# Antibody recognition of a bacterial DUF427 protein

The target is a bacterial DUF427 domain-containing protein. The antibody Fv covers a site formed by the target's N-terminal tail, the strand that follows, and nearby loops, one of which leads into a helix.

Target sequence: MTAPGHPHAIHIEPNPNRVRVMFNGTVIADTRRALVLREGPLPPAQYIPREDVAMAFLRPTTHSTHCPFKGDASYFTVSVDGRTAENAVWTYQAPLLAVADIKDYVAFYPEKMDAIEELPPSA

Starting Fv: VH: QVELVQSGAEVKKPGESLKISCKGSGYSKYQLVLGWVRQAPGKGLEWMGIISVRAGMKRYSPSFQGQVTISADKSISTAYLQWSSLKASDTAMYYCARLVFLIGGGYFDYWGQGTLVTVSS VL: DIALTQPASVSGSPGQSITISCTGTSSDIDDDYLVSWYQQHPGKAPKLMIYENSERASGVSNRFSGSKSGNTASLTISGLQAEDEADYYCSSYSVSRERAVFGGGTKLTVL

Residues are numbered sequentially along each chain, not by an antibody scheme. Every structure and outcome here is a computed view of the interface, not a laboratory measurement. Each mutant is made from, and compared with, the best design so far, called the reference.

## The light-chain edge and CDR-H1

Light-chain A57->M, in CDR-L2, leaves predicted affinity about the same. Neither side chain keeps steady contact with the target, so the longer one probably has little to offer. The starting design remains the reference.

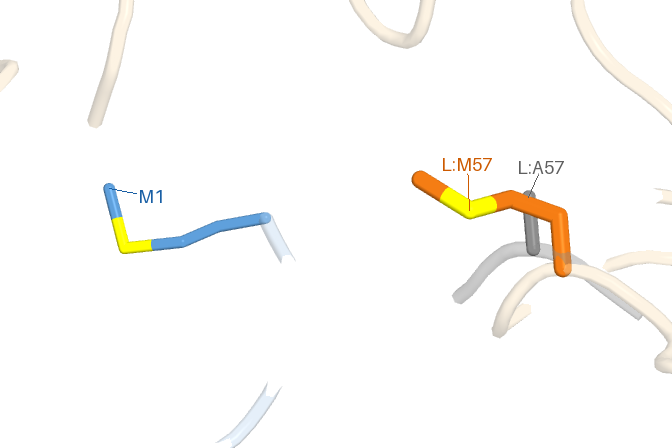
Light-chain A57->M is shown with target M1, with the old side chain gray, the new one orange and the target blue. These views use one predicted model apiece and draw its polar contacts as dashes; the text goes by what most predictions agree on, which may be fewer bonds.

With light-chain Y51->I and E98->Y together, the modelled interaction gets weaker, and neither is kept. Framework position 51 trades a glancing contact with target M1 for packing against target H6. In CDR-L3, tyrosine still meets target L96 but lacks glutamate's hydrogen bond to the target L97 backbone. The salt bridge from heavy-chain K29 to target E13 also disappears. Either substitution could be responsible.

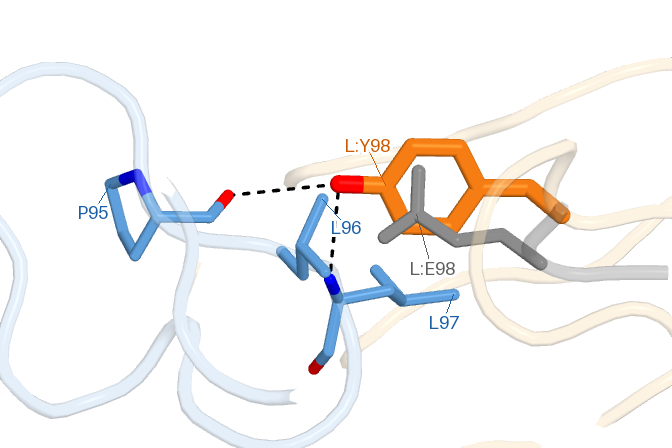
Light-chain E98->Y is shown beside target P95, L96 and L97.

The mutant combining heavy-chain K29->E and light-chain V95->N is expected to be a stronger binder and becomes the reference. In CDR-H1, position 29 gives up its salt bridge with target E13, while neighboring Y30 shifts from target H11 to P14 and L35. Light-chain position 95 rests against target F69 as before, and light-chain E98 adds contact with target L97. The tyrosine's new nonpolar partners may outweigh the lost charge pair, but neither substitution can be credited alone.

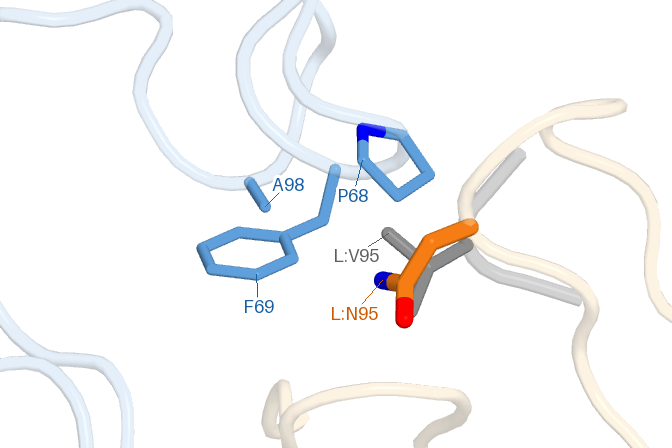
Light-chain V95->N is shown with target P68, F69 and A98.

## Heavy-chain loops along the strand and helix

Heavy-chain F101->M with L102->Q, in CDR-H3, is computed to be roughly neutral and is not retained. Methionine covers target L97 and A98 as phenylalanine does, suggesting that either hydrophobic side chain serves. Glutamine loses leucine's contact with target H8 and only grazes A9, while heavy-chain I103 loses its backbone hydrogen bond to target H8 and its packing against I10. The contacts do not explain why these losses cost so little.

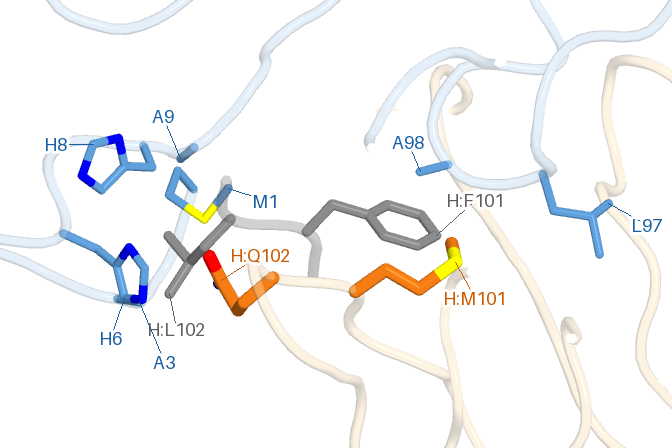
Heavy-chain F101->M and L102->Q are shown with target residues including H8, A9, L97 and A98.

Predicted affinity is essentially unchanged by heavy-chain Q31->K, in CDR-H1, so glutamine stays. Its amide hydrogen-bonds to the backbone of target I10, I12 and A98, and it lies against target H11 and I12. Lysine merely brushes H11. This polar network is apparently dispensable, perhaps because hydrogen bonds at an interface largely replace those made with water.

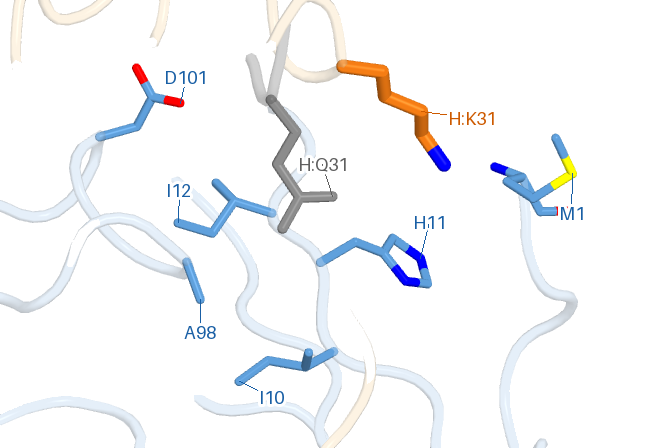
Heavy-chain Q31->K is shown with target I10, H11, I12, A98 and D101.

Heavy-chain A55->I, in CDR-H2, increases predicted affinity and is carried forward. Alanine touches only target A100, whereas isoleucine reaches both A100 and D101 in the helix. The larger, branched side chain probably helps by burying more of the helix surface.

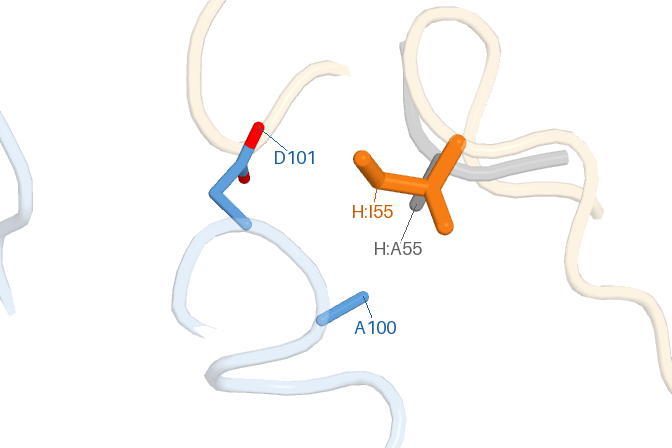
Heavy-chain A55->I is shown beside target A100 and D101.

Pairing heavy-chain I103->F with light-chain E98->Q makes little difference to the modelled interaction, and the reference stands. Phenylalanine preserves the CDR-H3 contacts with target H8, I10 and F69 and adds A9 and E39. Target H8, however, loses its packing with heavy-chain L102 and its hydrogen bond with light-chain E52, possibly offsetting the gain. The new glutamine retains the hydrogen bond to the target L97 backbone, which needs no negative charge.

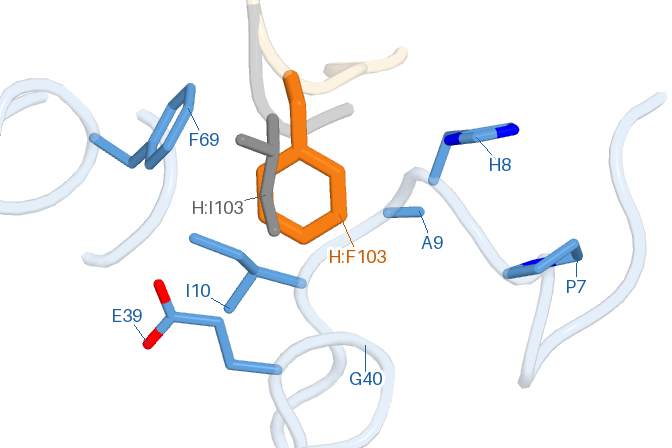
Heavy-chain I103->F is shown with target H8, A9, I10, E39 and F69.

Heavy-chain Q31->W with I103->L is computed to be strongly unfavorable and is dropped. Leucine reproduces isoleucine's contacts. Tryptophan remains against target H11 and I12 and bonds to the I12 backbone, but the hydrogen bonds to target I10, A98 and D101 are gone. This points toward position 31, although the pair alone cannot settle the cause.

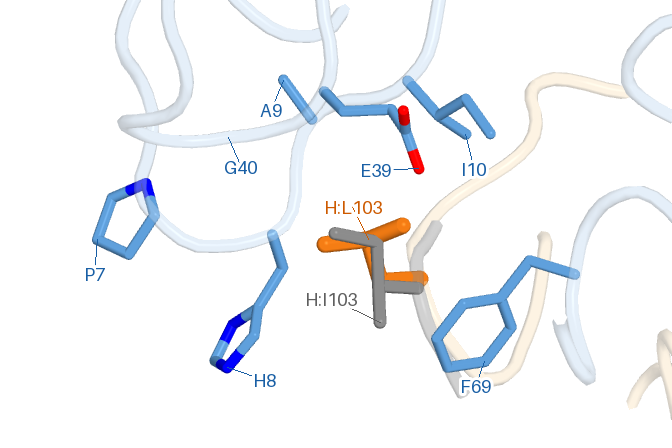
Heavy-chain I103->L is shown with target H8, I10 and F69.

## The surface around target L35, L97 and D101

Predicted affinity decreases sharply with heavy-chain Y30->K, so tyrosine is kept. Lysine still reaches target P14 and L35 but loses D101. Next door, heavy-chain Q31 loses its packing against target H11 and its hydrogen bonds to I10 and D101. A broad ring likely suits this largely nonpolar patch, and steadies the loop, better than a flexible, charged chain.

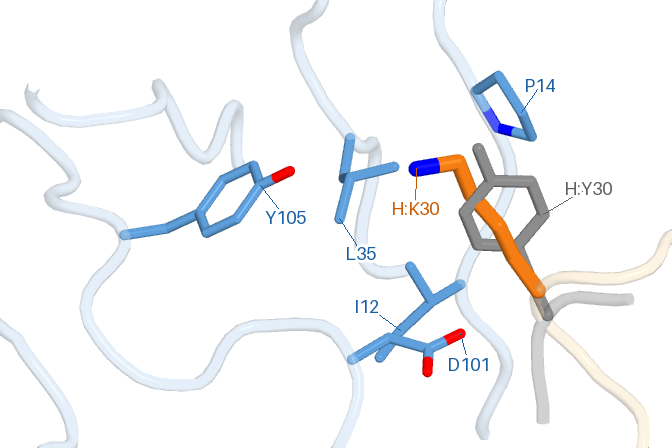
Heavy-chain Y30->K is shown with target I12, P14, L35, D101 and Y105.

The mutant carrying heavy-chain I50->R and light-chain N95->Y is expected to be a much weaker binder and is set aside. Tyrosine adds a hydrogen bond to the target F69 backbone and contacts with target L96 and A98. In CDR-H2, arginine meets target L97 as isoleucine does, but heavy-chain M57 and R59 lose that leucine. Burying a charge beside it may cost more than the new contacts return, though the tyrosine could also contribute.

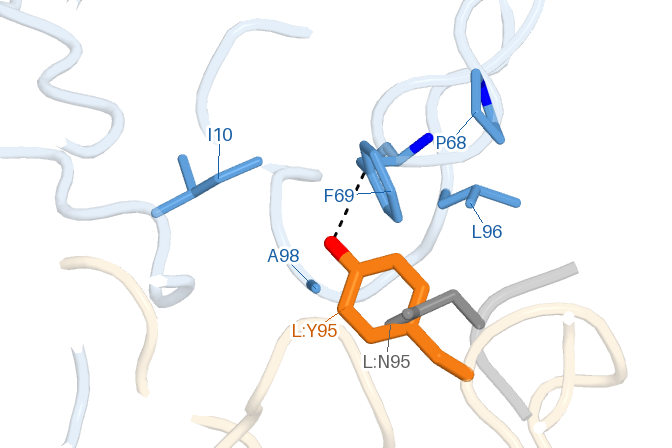
Light-chain N95->Y is shown with target F69, L96 and A98.

Heavy-chain R54->K, in CDR-H2, leaves the modelled interaction about as strong, and arginine stays. Arginine forms a salt bridge with target D101, which lysine scarcely reaches. That bridge therefore seems to contribute little.

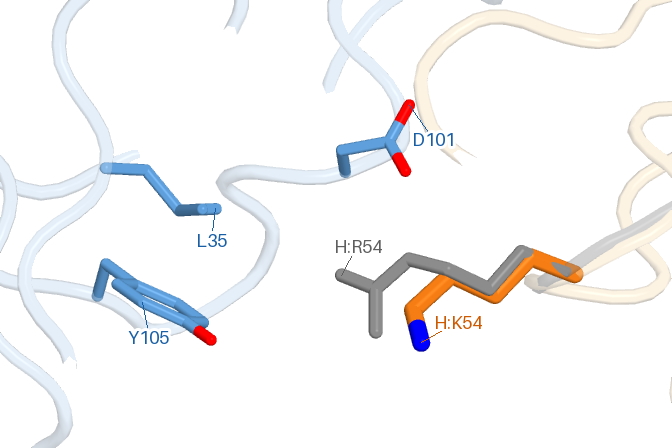
Heavy-chain R54->K is shown with target L35, D101 and Y105.

When heavy-chain E29->T accompanies Y30->K, the modelled interaction gets much weaker, and the reference is unchanged. Position 29 loses only a faint contact with target D101, but position 30 leaves target P14, L35 and D101. Heavy-chain Q31 also loses its hydrogen bonds to target I10 and I12. Threonine evidently does not make up for removing the tyrosine.

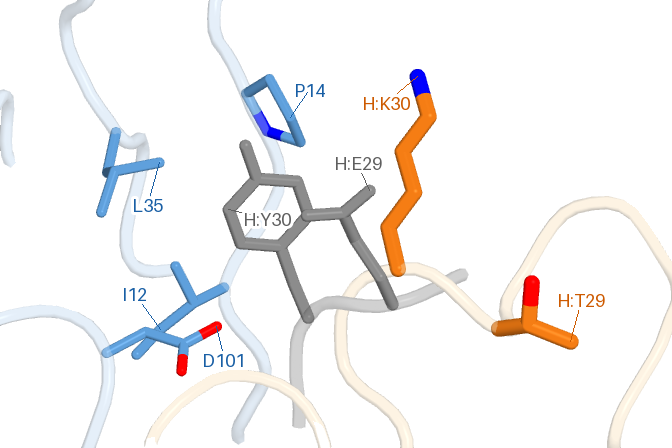
Heavy-chain E29->T and Y30->K are shown with target I12, P14, L35 and D101.

## The target's N-terminal tail and strand

On its own, heavy-chain I103->L is computed to be neutral and is not adopted. Both isomers lie against target H8, I10 and F69 and make the same backbone hydrogen bond with H8. This tolerance implicates Q31->W in the large loss seen when the two substitutions are combined.

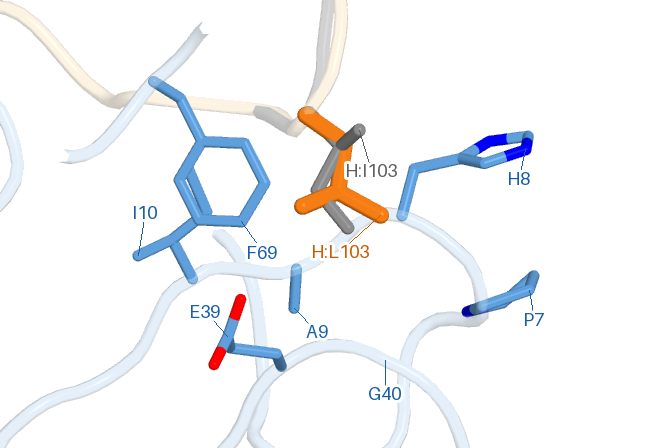
Heavy-chain I103->L is shown beside target H8, A9, I10 and F69.

Heavy-chain Q31->W with S52->I greatly decreases predicted affinity, and both are discarded. In CDR-H2, isoleucine settles against target L97, which serine only skims. Tryptophan keeps just the contact with target H11, and heavy-chain Y30 loses target D101. Because lysine at position 31 sheds the hydrogen bonds without penalty, tryptophan's rigid bulk is the likelier problem, though S52->I is not tested alone.

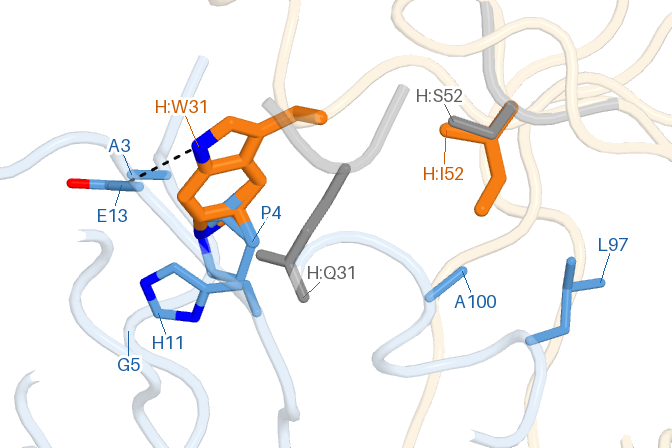
Heavy-chain Q31->W and S52->I are shown with target H11, E13, L97 and A100, with the old binder laid onto the new pose.

Heavy-chain R98->W with G104->K, in CDR-H3, is computed to be favorable and becomes the reference. Tryptophan packs against target M1, which arginine hardly reaches, and heavy-chain Y27 joins it. Heavy-chain Y107 gains a hydrogen bond to the target T2 backbone, and heavy-chain R54 one to target Y105. Heavy-chain Q31 and M57 lose their links to target A98 and L97, respectively. Aromatic rings suit methionine and plausibly explain the gain. Position 104 has no steady target contact before or after, but replacing glycine could alter the loop, so the credit belongs to the pair.

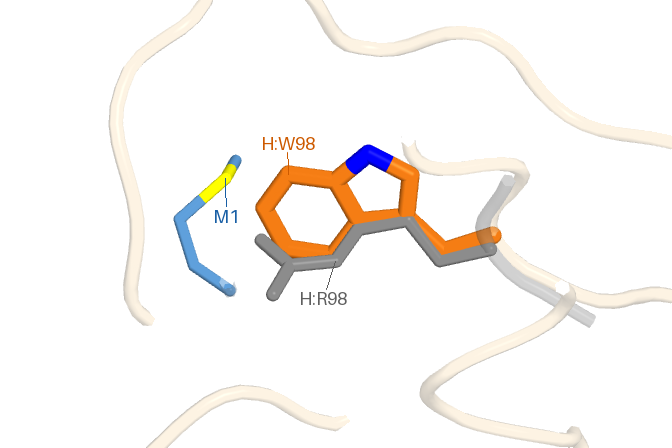
Heavy-chain R98->W is shown beside target M1.

## The interface as a whole

The best design carries heavy-chain K29->E, A55->I, R98->W and G104->K with light-chain V95->N. It is expected to be a much stronger binder than the starting Fv, and its interface is predicted with confidence.

Final Fv: VH: QVELVQSGAEVKKPGESLKISCKGSGYSEYQLVLGWVRQAPGKGLEWMGIISVRIGMKRYSPSFQGQVTISADKSISTAYLQWSSLKASDTAMYYCAWLVFLIKGGYFDYWGQGTLVTVSS VL: DIALTQPASVSGSPGQSITISCTGTSSDIDDDYLVSWYQQHPGKAPKLMIYENSERASGVSNRFSGSKSGNTASLTISGLQAEDEADYYCSSYSNSRERAVFGGGTKLTVL

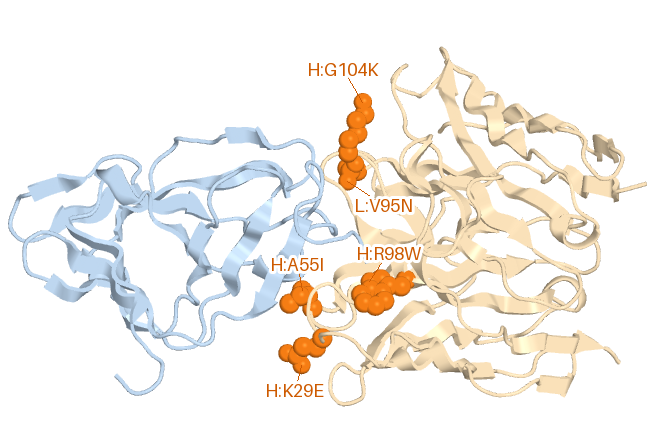
The final complex is shown with the target pale blue, the binder pale orange and the side chains that differ from the start as orange spheres.

The predictions favor well-placed nonpolar packing by the heavy chain: tyrosine at 30 against target P14 and L35, isoleucine at 55 against the target helix, and tryptophan at 98 against target M1, the last tested only alongside heavy-chain K104. Heavy-chain positions 101 and 103 accept alternative hydrophobic side chains. In the light chain, the favored design has asparagine at 95 beside target F69, introduced with heavy-chain E29, while either glutamate or glutamine at light-chain 98 can bond to the target L97 backbone. Heavy-chain positions 31 and 54 tolerate lysine despite losing polar contacts.

The predictions disfavor lysine at heavy-chain 30 and tryptophan at heavy-chain 31. On the less certain evidence of paired substitutions, they also argue against arginine at heavy-chain 50, beside target L97, and tyrosine at light-chain 95 or 98.